The starting design is an antibody Fv that sits across a helix and the neighboring loops of YhbY, a ribosome assembly RNA-binding protein from Bacillota. All structures here are modelled, so every effect on binding is a prediction and not a measurement.

Target sequence: MLTGKQRAYLKSMANKMEPVFQIGKNGLTDNFLKQVEDYLEANELVKIKVLKNSLLDASDMAHEIADAIGAEFVQSLGNKFVLYKESKNNKKIQLP

Starting design: VH: QVQLQQSRAELARPGASVKMSCKASGYTFTHFNIQWVKQRPGQALEWIGYINPDDGETKNNQKFKDKATLTADKSSSTAYMQLSSLTSDDSAVYYCARLFLLAGYWGQGTTLTVSS VL: DIVLTQSPAILSVTPGDSVSLSCRASQSVDAYLHWYQQRSHESPRLLITYAARLQSGIPSRFSGNGSGTDFTLNINSVETEDFGMYFCQQLLVLPLTFGGGTKLEIK

Predicted complex (target, then binder):
């Protein structure tokens, strides 16, 4: 579980990131979740865009995905959200 | 394990109000909305609405806007639904649930019987 | 509101039969369609998310397909524990809505 200080640090890193993944018509598939998890193992931080979902906001989706793949919620801003997961083999981010 | 424990069966008279509860455990209560669903015997499930336990914001099915009031108490990790101006049409099993994108967790249901 | 129409309303089968349950939406819900099982006197149990994603702990004889307006839940070689009600639910547009259900019963 991230501390507020750790979350603020990760938010500052994420501000300059572009979304790597998008969630659209197909919803959330096992293949998508695996791709996100693999990306986090390599990079530890990911930004994801939700293309259109009038029902659920990006925050709800971010918490659901974080639970499913064992990641930490960092932020939700507009239709984008950011997840963190410490890499087992490629640690890159030193948390405060 | 995620668990949603609902309050016991209720018996009420027409015109009264009842308040039923849904106690969450096994996860961070404020991270997920709590949905409420009605099911009359032999009938389809009807979505009542949800509450965001973090800020108390609700979204209600228009059908239930004046019938159901949703609240939550962060300190006890408990969501509540109050049903007002009861009629026999309100007799049903009521579920609380986390009906989210990847997983679903349901309470065991609270049976409400409204009889004269 | 988005109406989900399930057919047939009742499906009578013998254990070992393979069956398909239909759910049709009144407008496109993309892939935002979940399937639930509800046995007598129990809460609903989530089987499938996003039309086709099988939930952990659900036997592989269950599968789902479809997108847009036409969705199918398949049960290959029905077992005795499979009898009960099956509901679809859309999660694209508020209010959330459920289908009327299909009762799977022993012949």
């Amino acid at each position: 579980m991230l501390t507020g200080k750790q979350r603020a640090y990760l938010k500052s890193m994420a501000n300059k990131m572009e979304p790597v993944f998008q969630i659209g018509k197909n919803g959330l598939t096992d293949n998508f979740l695996k791709q996100v998890e693999d990306y986090l193992e390599a990079n530890e931080l990911v930004k994801i865009k939700v293309l259109k979902n009038s029902l659920l906001d990006a925050s709800d989706m971010a918490h659901e995905i974080a639970d499913a793949i064992g990641a930490e919620f960092v932020q939700s801003l507009g239709n984008k959200f950011v997840l963190y997961k410490e890499s087992k083999n490629n640690k890159k981010i030193q948390l405060p | 394990q995620v668990q949603l424990q609902q309050s016991r069966a209720e018996l009420a008279r027409p015109g009264a109000s009842v308040k039923m509860s849904c106690k969450a455990s096994g996860y961070t209560f404020t991270h997920f909305n709590i949905q409420w669903v009605k099911q009359r015997p032999g009938q389809a499930l009807e979505w009542i609405g949800y509450i965001n336990p973090d800020d108390g914001e609700t979204k209600n099915n228009q059908k239930f806007k004046d019938k159901a009031t949703l609240t939550a108490d962060k300190s006890s990790s408990t969501a509540y639904m109050q049903l007002s101006s009861l009629t026999s049409d309100d007799s049903a099993v009521y579920y609380c649930a986390r009906l989210f994108l990847l997983a679903g967790y349901w309470g065991q249901g609270t049976t409400l019987t409204v009889s004269s | 509101d988005i109406v989900l129409t399930q057919s047939p309303a009742i499906l009578s089968v013998t254990p070992g039969d393979s069956v398909s349950l239909s759910c049709r939406a009144s407008q496109s819900v993309d892939a935002y369609l979940h399937w639930y099982q509800q046995r007598s006197h129990e809460s609903p149990r989530l089987l499938i998310t996003y039309a086709a994603r099988l939930q952990s702990g659900i036997p592989s004889r269950f599968s789902g397909n479809g997108s847009g307006t036409d969705f199918t839940l398949n049960i290959n070689s029905v077992e005795t524990e499979d009898f009960g009600m099956y509901f679809c639910q859309q999660l694209l547009v508020l209010p959330l809505t459920f289908g009327g259900g299909t009762k799977l019963e022993i012949k």

Residues are numbered sequentially along each chain, not by an antibody scheme. The heavy chain covers the target's helix from Asp60 to Ile65, with heavy Leu101 and Leu102 reaching a hydrophobic patch around target Leu28. The light chain meets the target's loops around Lys25 and Leu55, and the nearby helical Asp30.

The first mutant changes light alanine 31 to tryptophan and is predicted to be severely deleterious. In CDR-L1, the alanine makes a backbone-to-backbone hydrogen bond with target Lys25 and rests against Asn26. With tryptophan, no reliable bound arrangement emerges, perhaps because the indole is too large where the chains run so close.

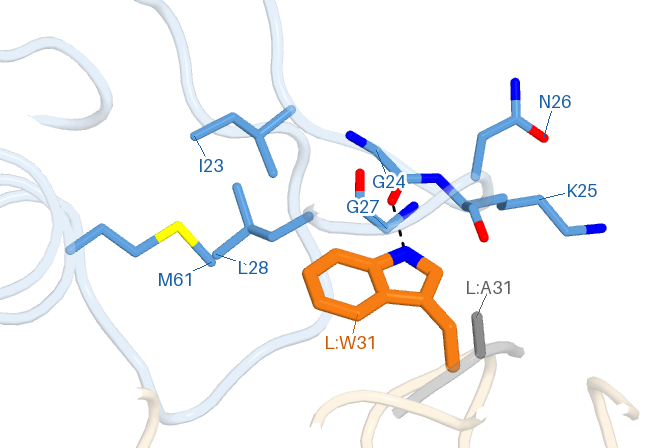
Light alanine 31 to tryptophan near target Lys25 and Asn26, with the old side chain gray, the new one orange and target residues blue. These views use one predicted model apiece and draw its polar contacts as dashes; some don't hold up in repeat predictions, and the text doesn't count them.

Changing heavy alanine 103 to histidine, in CDR-H3, is predicted to be neutral. The alanine only grazes target Glu64, whereas histidine hydrogen bonds to it and reaches Ala68. These added contacts bring no evident advantage, and alanine stays.

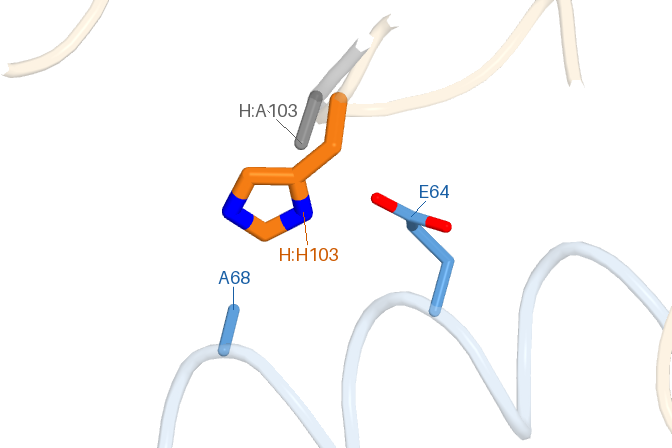
Heavy alanine 103 to histidine, beside target Glu64 and Ala68.

Heavy phenylalanine 32 to tyrosine leaves the design about level by the score. Either ring in this CDR-H1 position lies against target His63 and Glu64. Tyrosine adds hydrogen bonds to their backbone and to Asp67, while heavy Phe100 loses its contact with Glu64. The hydroxyl seems tolerated but unnecessary.

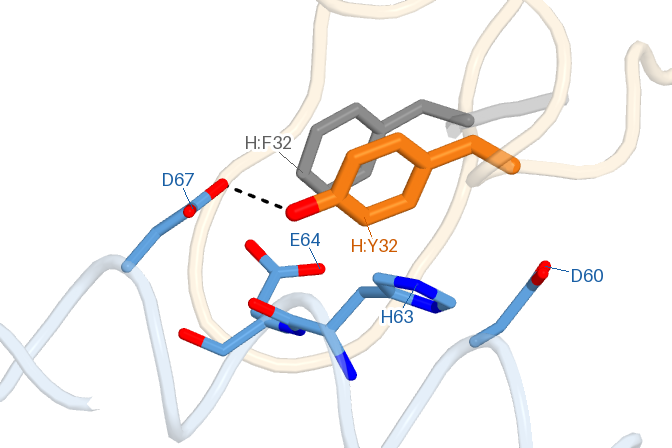
Heavy phenylalanine 32 to tyrosine, with target His63, Glu64 and Asp67.

A double mutant, heavy phenylalanine 100 to histidine with heavy leucine 101 to isoleucine, is less likely to bind, by the model. In the baseline, Phe100 touches target Glu64, and Leu101 lies among target Leu28, Leu56 and Met61. The mutant has no dependable docked structure, so the contacts offer no explanation, and neither CDR-H3 mutation can be blamed alone.

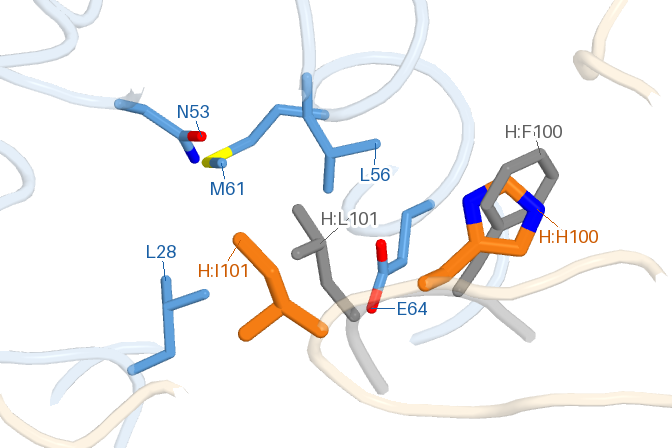
Heavy phenylalanine 100 to histidine and leucine 101 to isoleucine, near target Leu28, Leu56, Met61 and Glu64.

With light arginine 53 to isoleucine, the modelled interface deteriorates. This CDR-L2 arginine forms a salt bridge with target Asp30. Isoleucine touches Thr29 instead and cannot pair with the acid, which probably accounts for the decline.

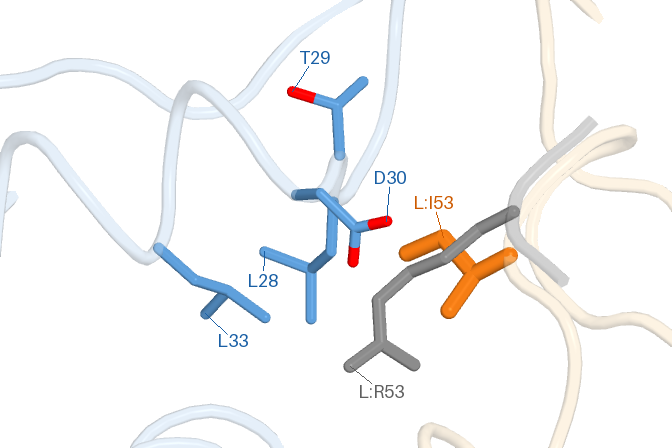
Light arginine 53 to isoleucine, by target Thr29 and Asp30.

Heavy asparagine 33 to histidine is predicted to be beneficial. The CDR-H1 asparagine hydrogen bonds to target Asp60. Histidine keeps that bond and also meets target Leu56, although heavy Phe100 loses its hold on Glu64. A polar ring plausibly suits a spot with both an acid and a hydrophobic neighbor. This mutant becomes the baseline.

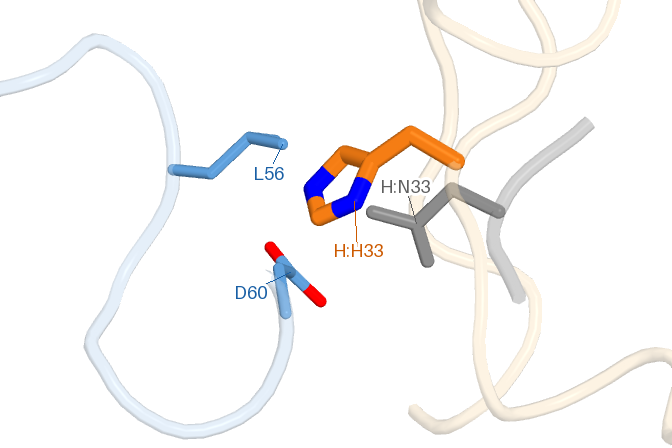
Heavy asparagine 33 to histidine, between target Leu56 and Asp60.

Next, heavy histidine 31 to asparagine is predicted to be harmless. Both CDR-H1 side chains rest on target His63, so a ring seems optional here. Elsewhere the heavy chain gains contacts with target Asp67 and Leu28, while the light chain loses some along Lys25 to Gly27. With no net benefit, His31 remains.

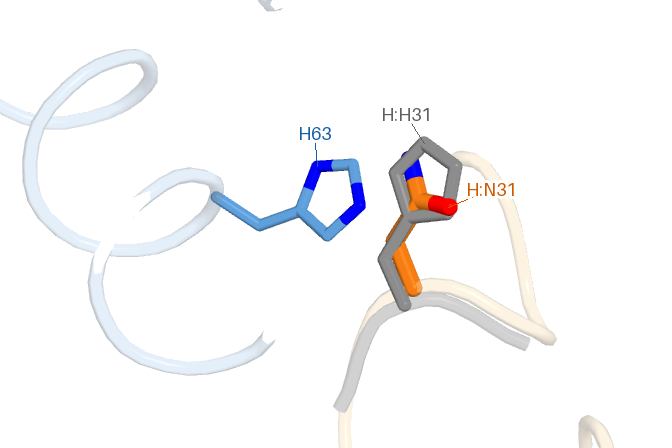
Heavy histidine 31 to asparagine, next to target His63.

The mutant carrying heavy phenylalanine 32 to alanine is inferior by the score. The ring covers target His63 and Glu64, but the methyl group keeps no consistent contact. Since tyrosine is tolerated, the likely requirement is a side chain large enough to lie along the helix.

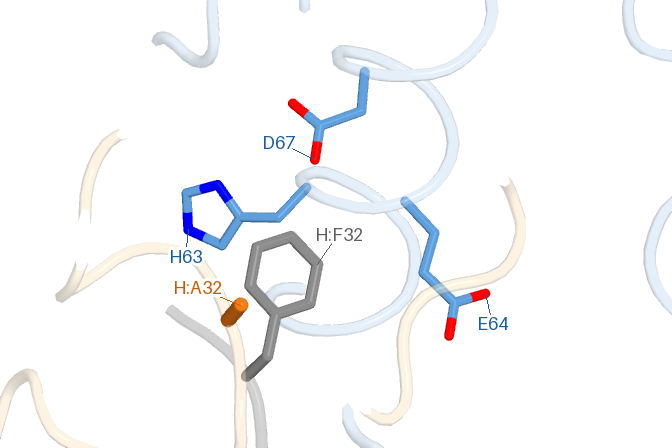
Heavy phenylalanine 32 to alanine, facing target His63, Glu64 and Asp67.

Light arginine 53 to tyrosine is predicted to be harmful. Tyrosine touches target Thr29 and Asp30, as arginine does in this baseline, but the salt bridge is gone. New heavy-chain contacts with target Asp67 and Leu33 do not compensate, suggesting that charge matters more than bulk here.

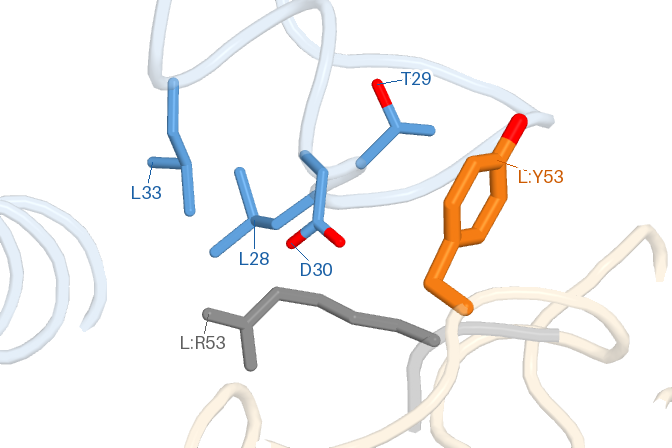
Light arginine 53 to tyrosine, alongside target Thr29 and Asp30.

Light arginine 53 to isoleucine, now in the heavy His33 background, again makes binding less likely in the model. Isoleucine reaches target Thr29 and Asp30 without an ionic bond. The heavy chain gains contacts, but CDR-L1 loses its hydrogen bonds to the backbone of target Gly24 and Lys25. The missing salt bridge is the common thread at position 53, and arginine stays.

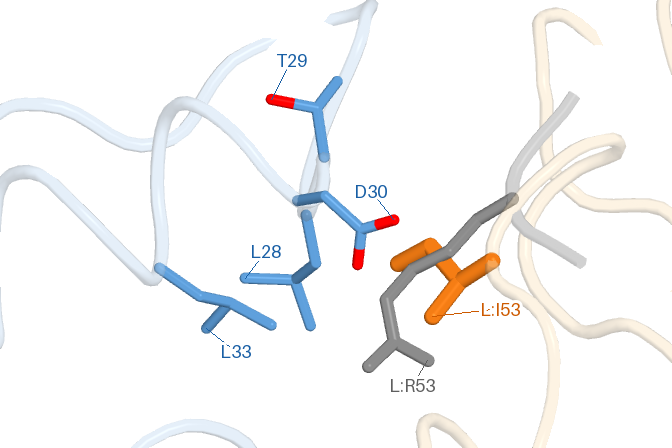
Light arginine 53 to isoleucine in the heavy His33 background, with target Thr29 and Asp30.

With heavy leucine 101 to histidine, the modelled interface improves. In the current baseline, the leucine makes only glancing contact with target Glu64. Histidine nestles among target Leu56, Asp60, Met61 and Glu64, and a backbone hydrogen bond links it to Glu64. Heavy His33 and Ala103 gain backbone hydrogen bonds with target Asp60 and Glu64, respectively, and heavy Leu102 reaches target Leu33. Imidazole may fit this boundary between hydrophobic and acidic residues better than a pure hydrocarbon does. The mutation joins the baseline.

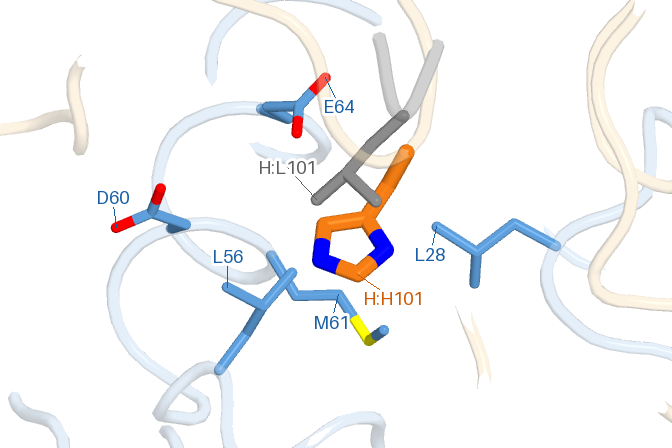
Heavy leucine 101 to histidine, among target Leu56, Asp60, Met61 and Glu64.

Pairing heavy phenylalanine 100 to glycine with light aspartate 30 to glutamate is predicted to be neutral. Phe100 by now only skims target Glu64, and glycine likewise has little contact. In CDR-L1, glutamate stays against target Lys25 but lacks the aspartate's salt bridge to Lys52. Target Leu55 trades contact with light Leu94 for heavy His101 and light Leu91. Neither the ring nor that salt bridge looks indispensable, though the effects could cancel. The baseline is unchanged.

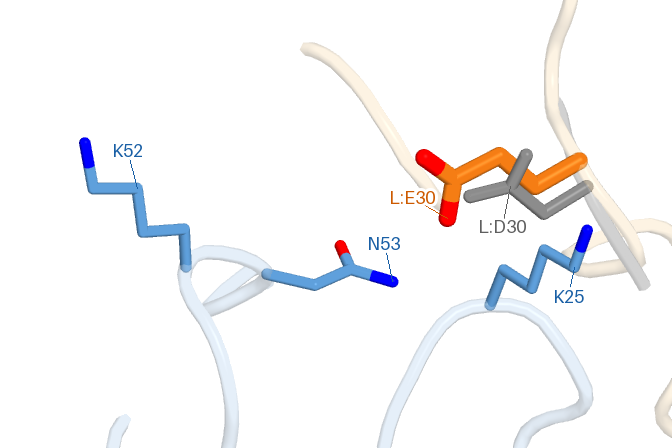
Light aspartate 30 to glutamate, from the double mutant, near target Lys25 and Lys52.

Light tyrosine 32 to glutamine, together with light tyrosine 50 to serine, is predicted to be deleterious. Tyr32 hydrogen bonds to the backbone of target Gly24 and Lys52 and lies over Lys25 and Gly27, while light Tyr50 covers target Gly27 and Leu28. Both replacements barely reach the loop. Other bonds also disappear, including that from heavy Tyr50 to the backbone of target Leu55. Removing both rings probably leaves the loop poorly supported, but their shares cannot be separated here.

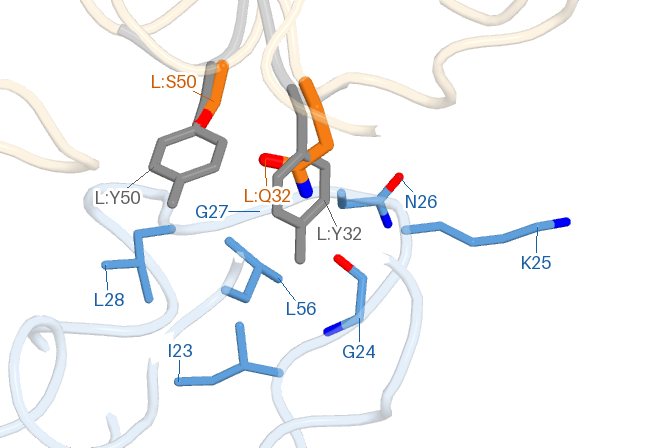
Light tyrosine 32 to glutamine and tyrosine 50 to serine, along target Gly24 to Leu28.

Combining light aspartate 30 to serine with light leucine 92 to tyrosine gives a design that is inferior by the score. Serine still touches target Lys25 but cannot form the salt bridge to Lys52. In CDR-L3, tyrosine presses against target Asn53 and Ser54, where leucine made only faint contact, and heavy Tyr50 loses its bond to target Leu55. Either the lost charge or the added bulk could be responsible.

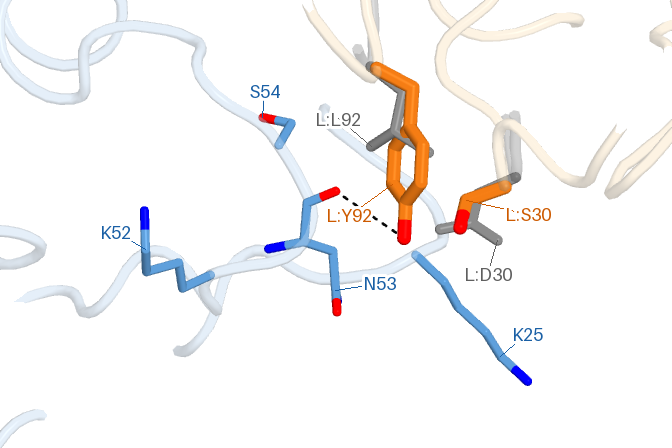
Light aspartate 30 to serine and leucine 92 to tyrosine, with target Lys25, Lys52, Asn53 and Ser54.

On its own, light aspartate 30 to glutamate is predicted to be harmless. This time glutamate preserves both the contact with target Lys25 and the salt bridge to Lys52. Either acid appears to suit the lysines, and aspartate is retained.

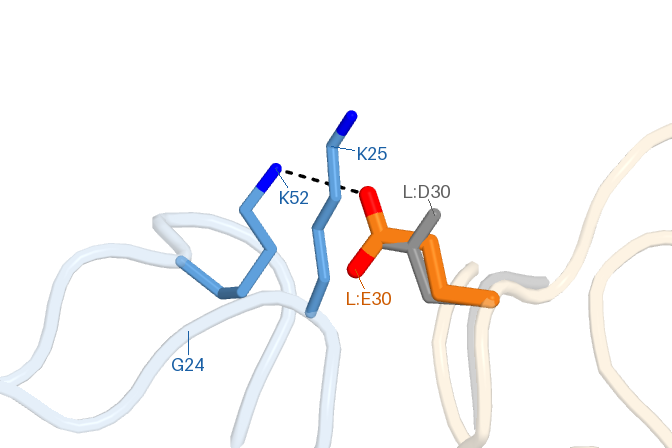
Light aspartate 30 to glutamate, beside target Lys25 and Lys52.

Light tyrosine 50 to alanine makes little difference to predicted binding. The ring's contacts with target Gly27 and Leu28 give way to faint ones, but light Tyr32 settles against target Gly24, and heavy Phe100 meets target Asp60 and Glu64. The baseline keeps its tyrosine, yet this ring looks dispensable. That points toward Tyr32 as the costlier loss in the earlier pair, although serine and alanine need not behave alike.

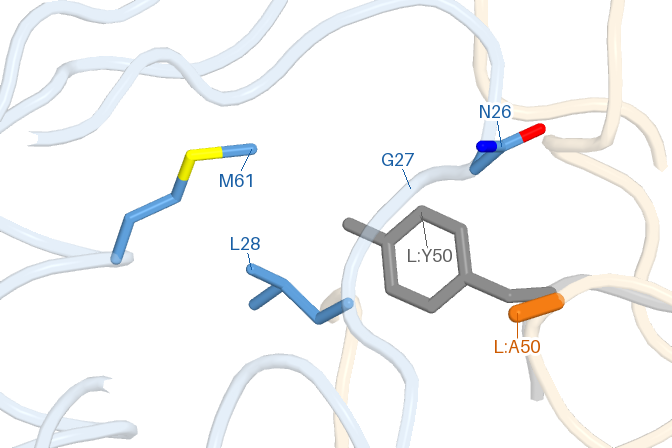
Light tyrosine 50 to alanine, near target Asn26, Gly27 and Leu28.

The modelled interface deteriorates with light aspartate 30 to phenylalanine plus light alanine 31 to leucine. Leucine preserves the backbone bond to target Lys25 and the contact with Asn26. Phenylalanine lies against Lys25 but forfeits the salt bridge to Lys52, and heavy Tyr50 again loses its bond to target Leu55. Large hydrophobic groups may suit this polar edge poorly, though neither mutation is tested alone.

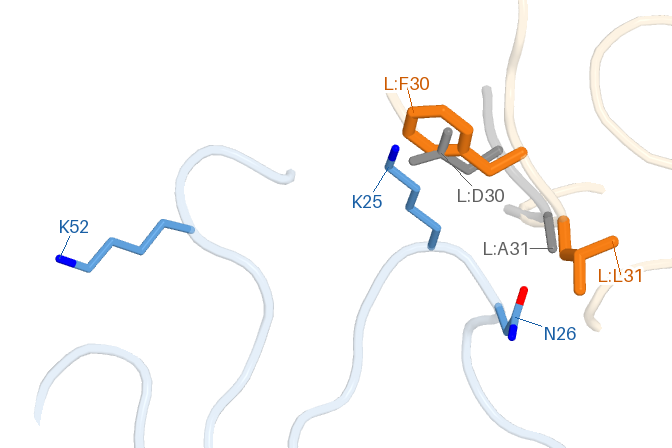
Light aspartate 30 to phenylalanine and alanine 31 to leucine, by target Lys25, Asn26 and Lys52.

Heavy phenylalanine 100 to glycine, combined with light tyrosine 50 to alanine, is predicted to be helpful. Position 100 has only marginal contact before and after. Light position 50 gives up its cover of target Gly27 and Leu28, and light Tyr32 gains contact with target Gly24. Each mutation has appeared in a neutral mutant, so the benefit may need both. Removing the rings might let neighboring loops settle, but the contacts do not establish why the pair helps. Both mutations are kept.

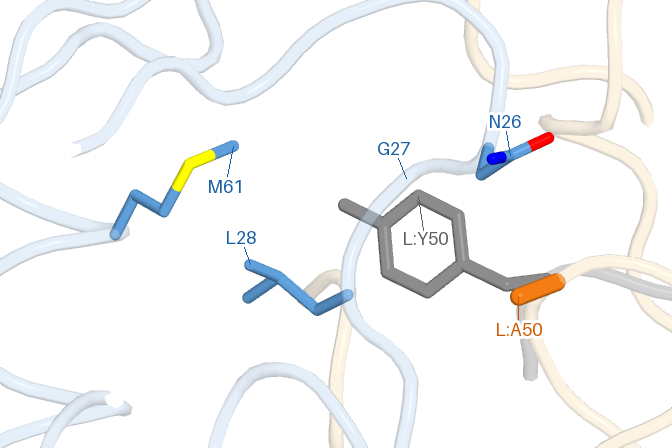
Light tyrosine 50 to alanine, from the double mutant, opposite target Asn26, Gly27 and Leu28.

This mutant is the best design overall. It carries heavy His33, Gly100 and His101 with light Ala50, has a confidently modelled interface, and is far superior to the starting design by the score.

Final design: VH: QVQLQQSRAELARPGASVKMSCKASGYTFTHFHIQWVKQRPGQALEWIGYINPDDGETKNNQKFKDKATLTADKSSSTAYMQLSSLTSDDSAVYYCARLGHLAGYWGQGTTLTVSS VL: DIVLTQSPAILSVTPGDSVSLSCRASQSVDAYLHWYQQRSHESPRLLITAAARLQSGIPSRFSGNGSGTDFTLNINSVETEDFGMYFCQQLLVLPLTFGGGTKLEIK

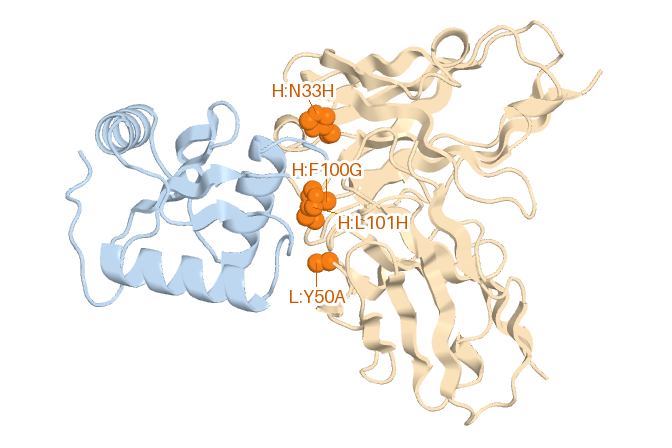
The final complex, with the target pale blue, the binder pale orange and the side chains that differ from the start as orange spheres.

Along the target's helix, the predictions favor side chains that combine packing with polarity. Histidine suits heavy 33, at target Asp60, and heavy 101, beside target Leu56 and Met61. Heavy 32 does best with an aromatic ring against target His63 and Glu64. Heavy Leu102, never varied, fills the patch of target Leu28, Leu33 and Ile65, while backbone hydrogen bonds tie heavy 101 to 103 to target Glu64.

On the light chain, the predictions favor arginine at 53 for target Asp30 and small alanine at 31 against the backbone of target Lys25. With less certainty, since the evidence comes largely from double mutants, they favor tyrosine at 32 over the target's Gly24 loop and an acid at 30 near target Lys52. Small residues at heavy 100 and light 50 are favored together. The changes to avoid are an uncharged residue at light 53, great bulk at light 31, truncation of heavy 32, and removal of both light Tyr32 and Tyr50 at once.